The target is the HTH arsR-type domain of ArsR, a putative arsenical resistance operon repressor from Halobacterium salinarum.

Target sequence: AGGPALEADVGVLSALANETRYKIIRILHIAGEELCVCEFSPLLDVSDSAISHSLSQLTEAGLVTRRKDGKWRKYQTTMRGDALLVALNGSRR

Starting nanobody, numbered sequentially along the chain: QVQLVESGGGLVQAGGSLRLSCAASGFKSSYAVIAWFRRAPGKEREFVAAISWLDGSTYYTDSVKGRFTISRDHAKNTVSLQMNSLRPEDTAVYYCARRIFTALVDRAEYYSYWGQGTRVTVSA

A model of the two together, with the target as the first chain:
């Protein structure tokens, strides 16, 4: 059976292997700062609840962090999230 | 941490002018959009104007076109709203707000950073 490191890596890659989740983390990466769920709604053709769910999945995978700011929940990429996106961008021919 | 501080509000007679300023700090993205909204007593926030930080594209609600001018100053990290030919119906608390990207720029629900507001009173 695969070890814990294998399962963790597969979990990270699985979190990125979805069009909505990938669009979300790419938007966060491009923004370079914290955004709330509200800022994704005009950019994506999915419900706010689907956006929230996707952000939770990315957070659980360690690719995004969440911070409470008053009534708002703000999200930004982790260093790992940014590094994976940089690798995808930099390796593209 | 994005912070927005408005200034420049006050009392002015109809036909007069005021210049509002929004000092913005803590934002990194050139894709930032800074907007002014206003709230008259008993009413919902209303979009007034917005400007894209990157290319300076401007957006105005119809009732202020030709009277209000929004501008940005990269050196000072400020956005200004020059309000000319003021009318009593322009009386409101004016809020500076900030988001990323311009899709549906006039919808207050898509702005997650807000200043505390500056009061503008236009007397007859």
């Amino acid at each position: 059976a695969g070890g814990p490191a294998l399962e963790a890596d597969v979990g990270v890659l699985s979190a990125l292997a979805n069009e909505t989740r990938y669009k979300i983390i790419r938007i966060l990466h491009i923004a370079g700062e914290e955004l709330c769920v509200c800022e994704f709604s005009p950019l994506l053709d999915v419900s706010d609840s689907a956006i929230s769910h996707s952000l939770s999945q990315l957070t659980e995978a360690g690719l995004v962090t969440r911070r409470k700011d008053g009534k708002w929940r703000k999200y930004q990429t982790t260093m790992r999230g940014d590094a994976l996106l940089v690798a995808l961008n930099g390796s593209r021919r | 941490q994005v912070q927005l501080v408005e200034s420049g509000g006050g009392l002015v007679q109809a036909g007069g002018s005021l210049r509002l300023s929004c000092a913005a700090s803590g934002f990194k993205s050139s894709y930032a959009v800074i907007a002014w909204f206003r709230r008259a007593p008993g009413k919902e926030r209303e979009f007034v104007a917005a400007i894209s930080w990157l290319d300076g594209s401007t957006y105005y609600t119809d009732s202020v076109k030709g009277r209000f001018t929004i501008s940005r100053d990269h050196a000072k990290n400020t956005v200004s709203l020059q309000m000319n030919s003021l009318r009593p119906e322009d009386t409101a608390v004016y809020y500076c707000a900030r988001r990323i990207f311009t899709a549906l720029v006039d919808r207050a629900e898509y702005y997650s950073y807000w200043g505390q507001g500056t009061r503008v009173t236009v007397s007859a």

All structures here are computed, and the effects on binding are estimates that no experiment has tested.

The first design swaps alanine 103 to proline in the binder's CDR3. The starting nanobody has no reliable placement on the target, so Ala103 has no contacts to assign. The swap is likely an improvement, and this design becomes the incumbent. Pro103 only grazes the target's Pro42 and Leu43, so the gain may come from how the loop sits rather than from direct packing.

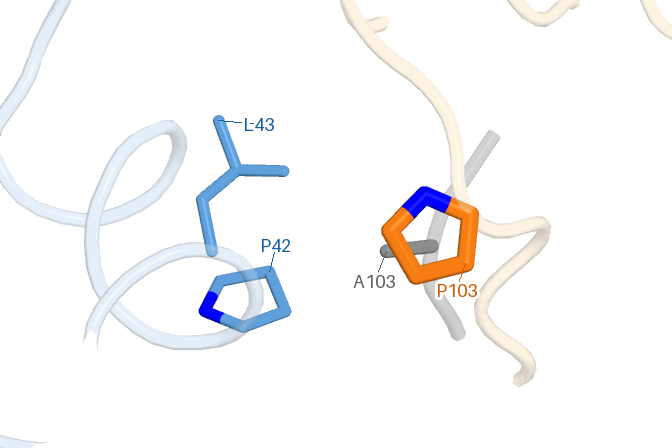
Alanine 103 to proline beside target Pro42 and Leu43, with the old side chain gray, the new one orange and target residues blue. Throughout, dashed lines are the polar contacts of just the one model drawn; the text follows the consensus of the predictions, so the two can differ.

Next is arginine 99 to lysine in CDR3. Arg99 lies against the target's Glu39, forming a salt bridge and a hydrogen bond to its backbone. If I had to sum up the prediction in a word, it'd be worse, though with some doubt. The incumbent stays. Lysine keeps the charge, yet the pose becomes uncertain; in this version of the loop, arginine's extra hydrogen bonding may help.

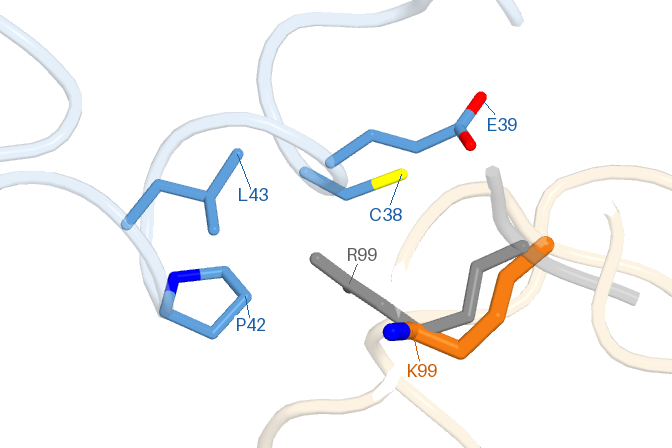
Arginine 99 to lysine, with target Cys38, Glu39, Pro42 and Leu43.

In CDR1, tyrosine 31 to methionine replaces a ring that rests on the target's Ile30. For this variant, we'd expect binding on par with the incumbent's, and the swap is not kept. The model no longer places the binder with confidence, so contacts cannot explain the tie.

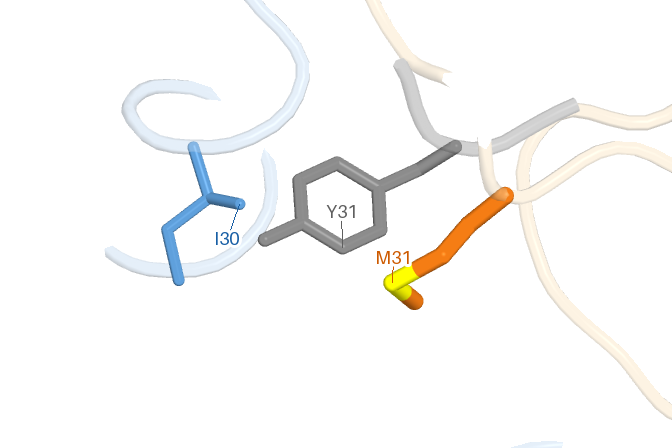
Tyrosine 31 to methionine, with target Ile30.

Isoleucine 100 to valine shortens a CDR3 residue that packs against the target's Ala31, Glu33 and Leu35 and hydrogen-bonds through its backbone to Glu39. Modeled the variant; verdict inconsequential, so Ile100 stays. Val100 keeps all these contacts, suggesting that the extra methyl group is dispensable. Elsewhere the binder trades contacts, gaining some at target Arg67 and Glu33 while losing packing on Ile30.

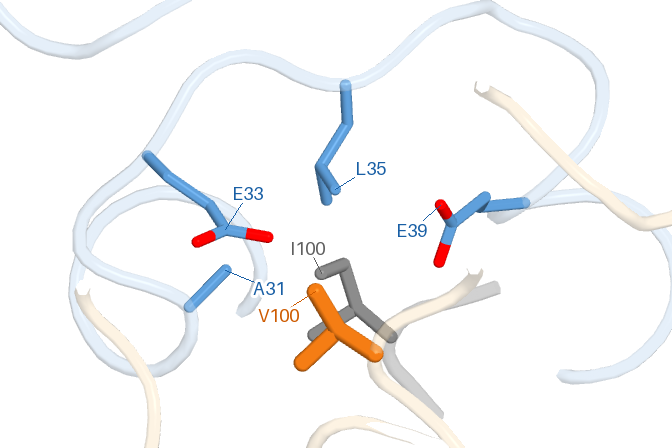
Isoleucine 100 to valine, with target Ala31, Glu33, Leu35 and Glu39.

Valine 105 to glutamine puts a polar side chain where CDR3 leans on the target's Pro42. This is likely a wash, and the incumbent is unchanged. The variant has no dependable pose, which leaves the new contacts and the reason unknown.

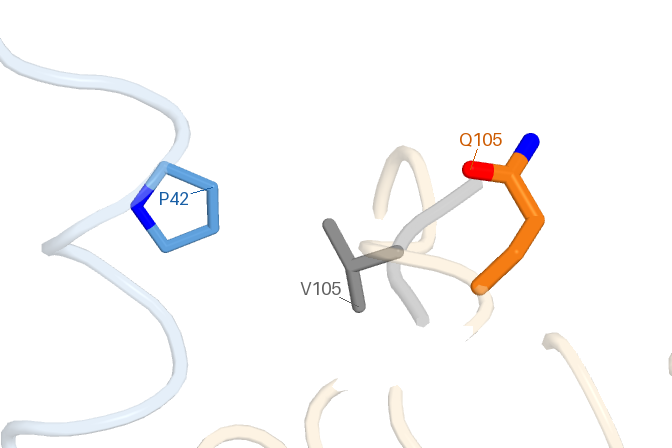
Valine 105 to glutamine, with target Pro42.

Proline 103 to glutamine revisits the CDR3 residue that skims the target's Pro42 and Leu43. In a word, the prediction is neutral, and Pro103 remains. Gln103 packs more fully on both, but binder Ile100 loses its contact with target Ala31 and Glu33. Gains and losses may cancel, and proline's rigid ring is apparently not essential.

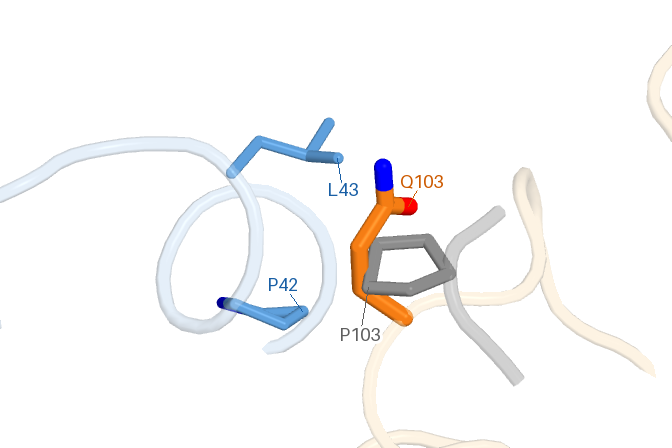
Proline 103 to glutamine, with target Pro42 and Leu43.

Three CDR3 swaps come together: arginine 98 to histidine, isoleucine 100 to asparagine and tyrosine 110 to serine. Arg98 forms a salt bridge with target Glu33, Ile100 covers target Ala31, Glu33 and Leu35, and Tyr110 lies on target Ser41 and Pro42. We'd expect this variant to bind more weakly than the incumbent, and it is dropped. No clear pose emerges. Removing a positive charge and two packing groups plausibly costs too much, but no single swap can be blamed.

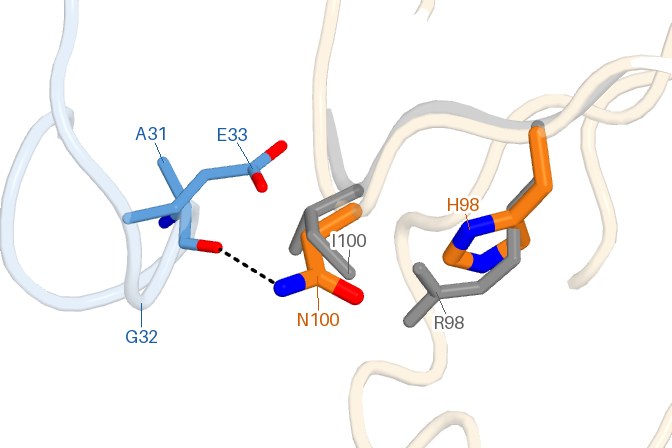
Isoleucine 100 to asparagine and arginine 98 to histidine, with the old binder overlaid on the new pose near target Ala31, Gly32 and Glu33.

Another CDR3 design combines isoleucine 100 to valine, proline 103 to alanine and leucine 104 to glycine. Ile100 sits on the target's Ala31, Glu33 and Leu35, Pro103 brushes its Pro42 and Leu43, and Leu104 has no lasting contact. Modeled the combination; verdict beneficial, and all three swaps enter the incumbent. Val100 preserves the isoleucine's contacts, Ala103 packs on target Pro42, and Gly104 just reaches that residue. Since valine alone is neutral and Ala103 restores the starting residue, glycine may be letting the loop settle differently, but no design tests it alone.

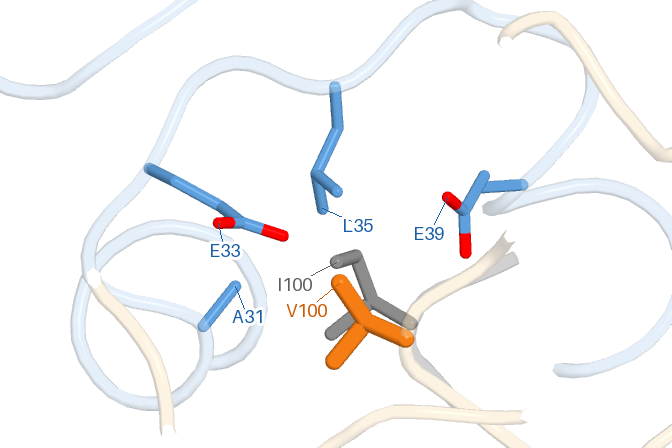
Isoleucine 100 to valine in the combined design, with target Ala31, Glu33, Leu35 and Glu39.

Valine 100 to tyrosine brings an aromatic ring to the target patch of Ala31, Glu33 and Leu35 that Val100 covers. It is likely a setback, so valine stays. Tyr100 keeps the packing and adds a hydrogen bond to target Glu33. However, binder Arg99 loses its salt bridge and packing with target Glu39, and binder Phe101 leaves target Ala31. The bulky ring seems to displace its neighbors.

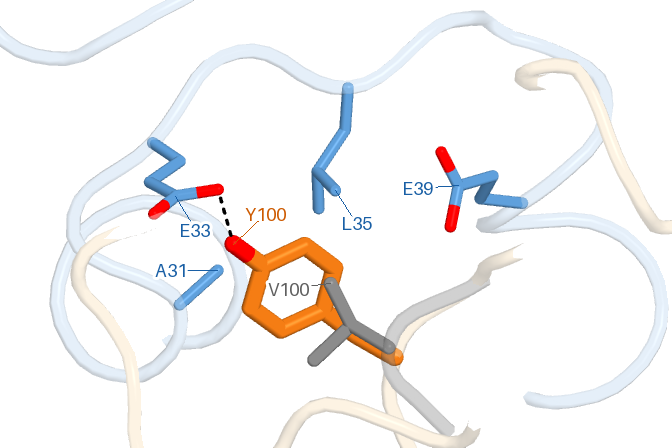
Valine 100 to tyrosine, with target Ala31, Glu33, Leu35 and Glu39.

Valine 100 to leucine offers the same patch a longer aliphatic side chain. If I had to give the predicted result one word, it'd be worse, and Val100 is retained. Leu100 makes the same contacts, but binder Arg99 and Phe101 suffer the losses seen with tyrosine. Isoleucine is as large as leucine and ties with valine, so shape may be what counts, with branching next to the backbone suiting this position.

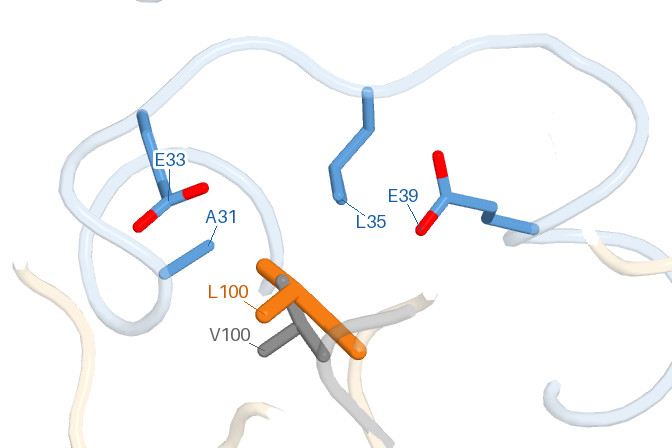
Valine 100 to leucine, with target Ala31, Glu33, Leu35 and Glu39.

Tyrosine 110 to valine shrinks the CDR3 side chain lying over the target's Ser41 and Pro42. We'd expect binding to match the incumbent's, which keeps its tyrosine. Val110 reaches only Pro42, while binder Ala103 gains target Leu43 and binder Lys28 hydrogen-bonds to target Gln76. A smaller nonpolar group appears sufficient here.

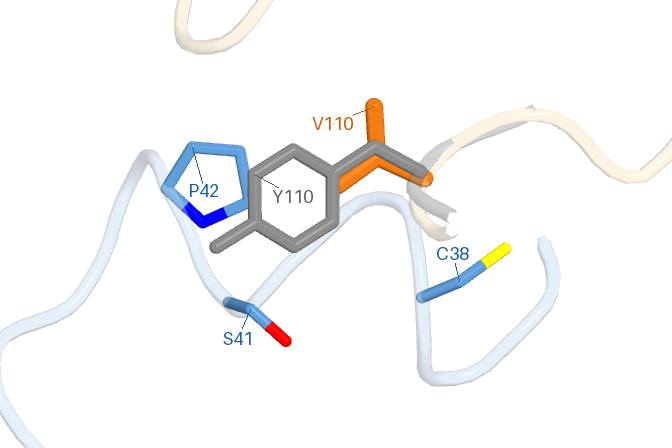
Tyrosine 110 to valine, with target Cys38, Ser41 and Pro42.

Phenylalanine 101 to alanine removes a CDR3 ring that contacts the target's Ile27, Ala31 and Leu43. Modeled the variant; verdict strongly detrimental, and it is discarded. The binder loses any well-defined placement. Those helical target residues form a hydrophobic surface that a methyl group is probably too small to span.

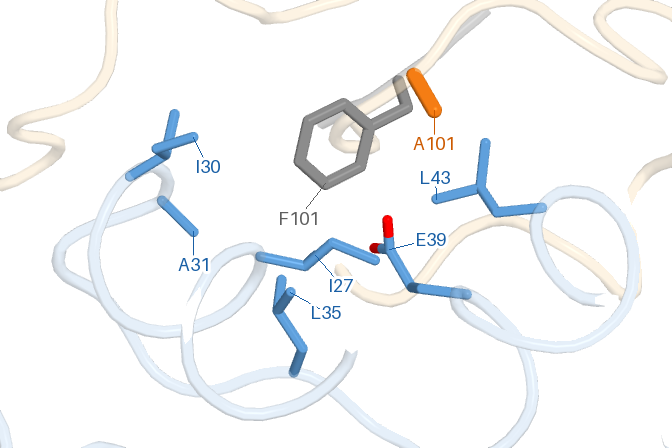
Phenylalanine 101 to alanine, with target Ile27, Ile30, Ala31, Leu35, Glu39 and Leu43.

Lysine 28 to arginine alters a CDR1 residue in faint contact with the target's loop at Gly32 and Glu33. The swap is likely a wash and is not carried forward. Arg28 hydrogen-bonds to the target's Gly32 backbone and Gln76, but binder Arg99 gives up its salt bridge to target Glu39, perhaps offsetting the new bonds.

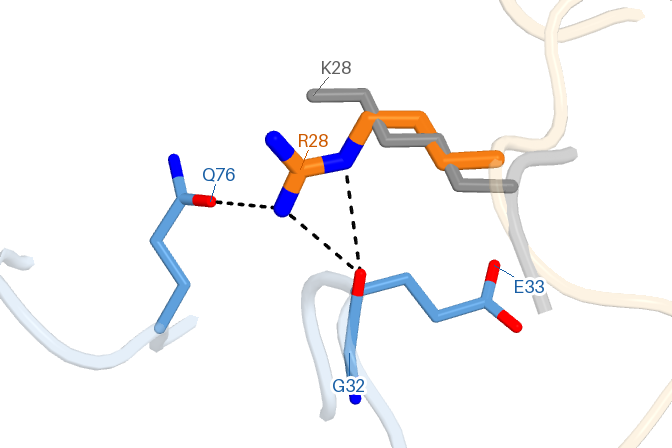
Lysine 28 to arginine, with target Gly32, Glu33 and Gln76.

Arginine 99 to lysine returns, now in a CDR3 carrying Val100, Ala103 and Gly104. Arg99 again packs against target Glu39, pairs with its charge and hydrogen-bonds to its backbone. In a word, the prediction is better, and by a wide margin; this is the new incumbent. Lys99 keeps the packing and salt bridge without the hydrogen bond. Binder Phe101 gains target Ile30 and binder Ala103 gains target Leu43, although Tyr110 slips off target Ser41. The slimmer lysine may let the remodeled loop lie closer to the hydrophobic surface. The same swap is probably harmful in the earlier loop, so its value seems to depend on its neighbors.

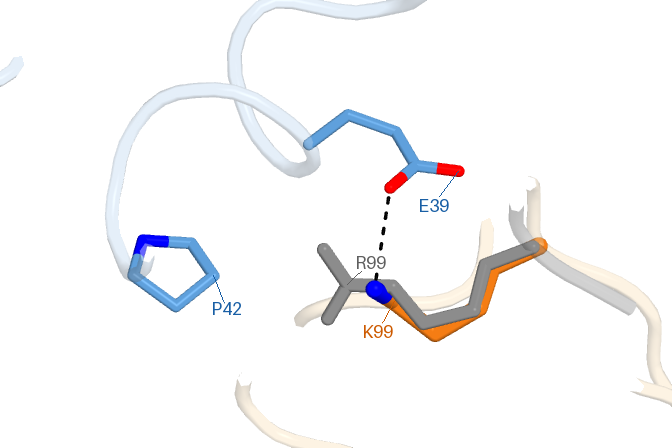
Arginine 99 to lysine, with target Glu39 and Pro42.

Tyrosine 113 to aspartate changes a CDR3 residue that rests against Lys74 on a target strand. For this variant, we'd expect weaker binding than the incumbent's, so Tyr113 stays. Asp113 forms a salt bridge with that lysine, but binder Ser29 loses its contacts with target Ala31 and Glu33, and binder Val100 also parts from Ala31. A surface ion pair may not repay the lost ring packing and the cost of shedding water.

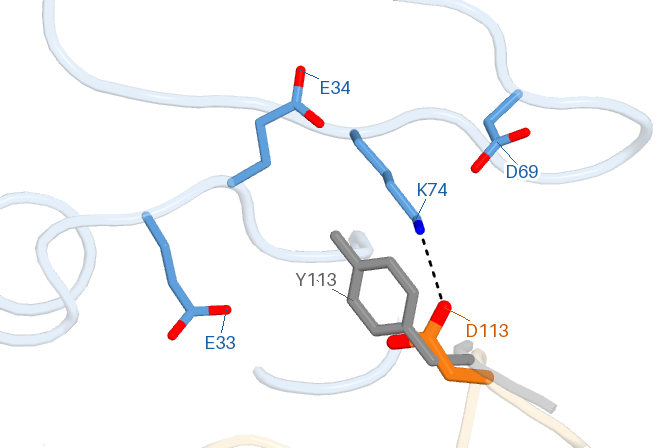
Tyrosine 113 to aspartate, with target Glu33, Glu34, Asp69 and Lys74.

Alanine 32 to serine adds a hydroxyl to a CDR1 residue with no consistent target contact. Modeled the variant; verdict inconsequential, and the incumbent stands. Ser32 also stays clear of the target, which probably explains the tie despite some shuffling of contacts elsewhere.

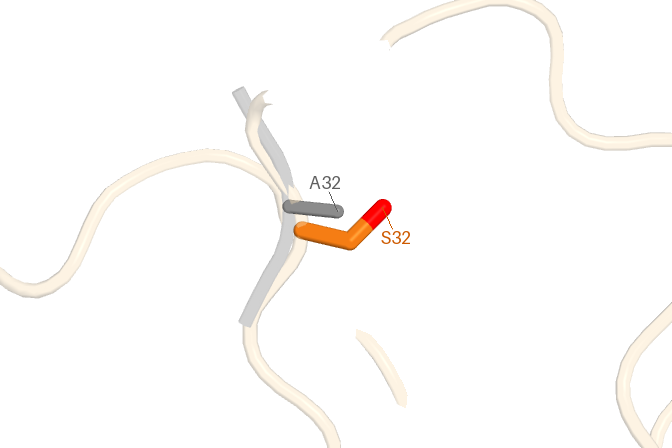
Alanine 32 to serine, with no target residue near enough to draw.

Phenylalanine 101 to lysine replaces the CDR3 ring that now meets the target's Ile27, Ile30, Ala31 and Leu43, at a residue whose backbone hydrogen-bonds to target Glu39. This is likely a major setback, and Phe101 is kept. The model finds no convincing pose. Lysine has the length that alanine lacks, but its charge is presumably costly to bury against these nonpolar residues.

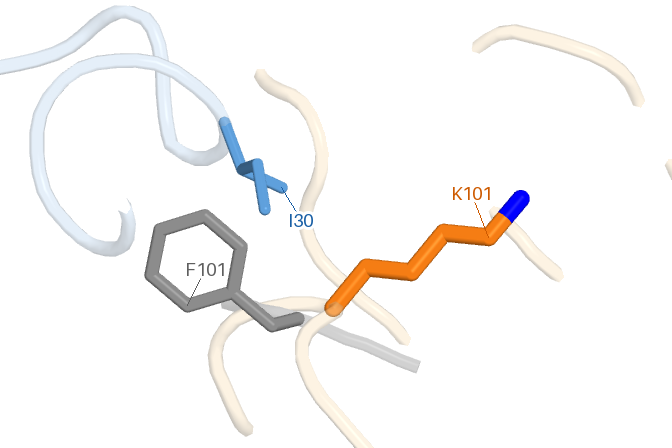
Phenylalanine 101 to lysine, with the old binder overlaid on the new pose near target Ile30.

Lysine 99 to glycine removes the CDR3 side chain that packs and pairs with the target's Glu39. If I had to sum up the prediction briefly, it'd be far worse. Lys99 stays. The variant cannot be placed reliably, plausibly because glycine gives up both charge and packing while loosening the loop.

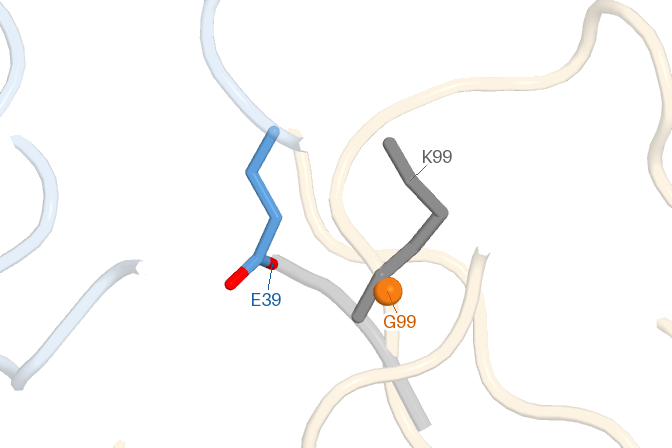
Lysine 99 to glycine, with target Glu39.

Serine 112 to isoleucine changes a CDR3 residue that touches the target's Cys36 and Trp72 and hydrogen-bonds through its backbone to target Lys74. We'd expect this variant to bind more strongly than the incumbent, which it replaces. Ile112 keeps Cys36 and Trp72 as partners, and binder Tyr110 gains target Cys38. The backbone hydrogen bond goes, as does binder Tyr113's packing on Lys74. A larger nonpolar side chain probably covers the cysteine and tryptophan well enough to outweigh those losses.

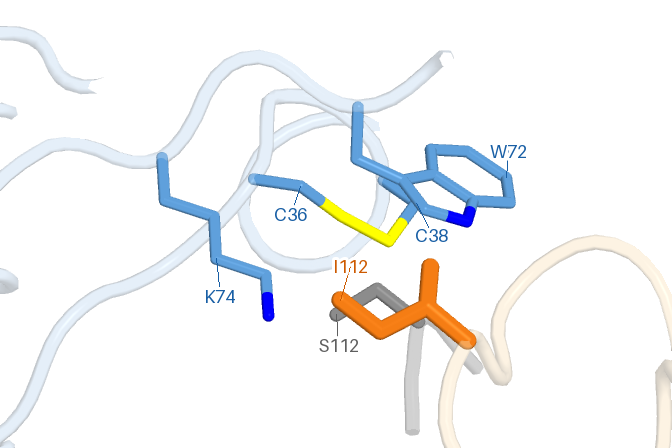
Serine 112 to isoleucine, with target Cys36, Cys38, Trp72 and Lys74.

This last incumbent is the best design overall, with a confidently modeled interface and predicted binding far better than the start's. It differs from the start by Lys99, Val100, Gly104 and Ile112, with position 103 back at alanine.

Final sequence: QVQLVESGGGLVQAGGSLRLSCAASGFKSSYAVIAWFRRAPGKEREFVAAISWLDGSTYYTDSVKGRFTISRDHAKNTVSLQMNSLRPEDTAVYYCARKVFTAGVDRAEYYIYWGQGTRVTVSA

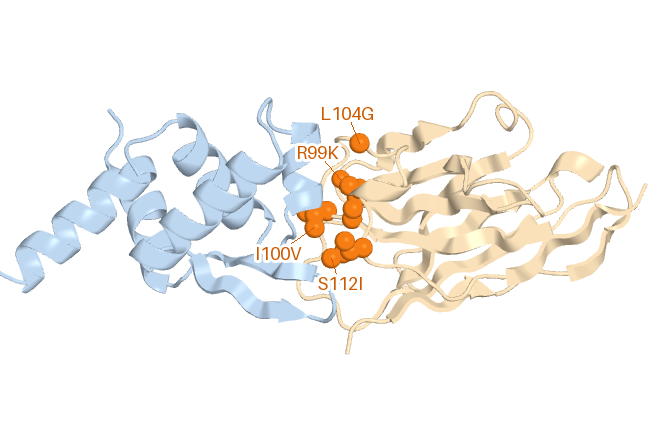
The final complex, with the target pale blue, the binder pale orange and side chains that differ from the start as orange spheres.

The predictions favor a binder that grips this target mainly through CDR3. Position 101 wants a large hydrophobic side chain such as phenylalanine against target Ile27, Ile30, Ala31 and Leu43. Position 99 wants a positive charge for target Glu39, preferably lysine once the loop carries Val100, Ala103 and Gly104. That glutamate also takes hydrogen bonds from the backbone at binder positions 100 and 101. Position 100 favors a beta-branched residue, valine or isoleucine, over target Ala31, Glu33 and Leu35, and position 112 favors nonpolar isoleucine over serine against target Cys36 and Trp72.

Around this core, binder Arg98 pairs with target Glu33, binder Ser29 contacts target Ala31 and Glu33, and binder Tyr113 hydrogen-bonds to target Lys74. Binder positions 28, 31, 32, 105 and 110 appear tolerant of the single swaps tried. The predictions argue against a tiny or charged residue at 101, glycine at 99, leucine or tyrosine at 100, and aspartate at 113. They also give little reward for a new hydrogen bond or salt bridge when it comes at the expense of the contacts made by binder positions 99 to 101.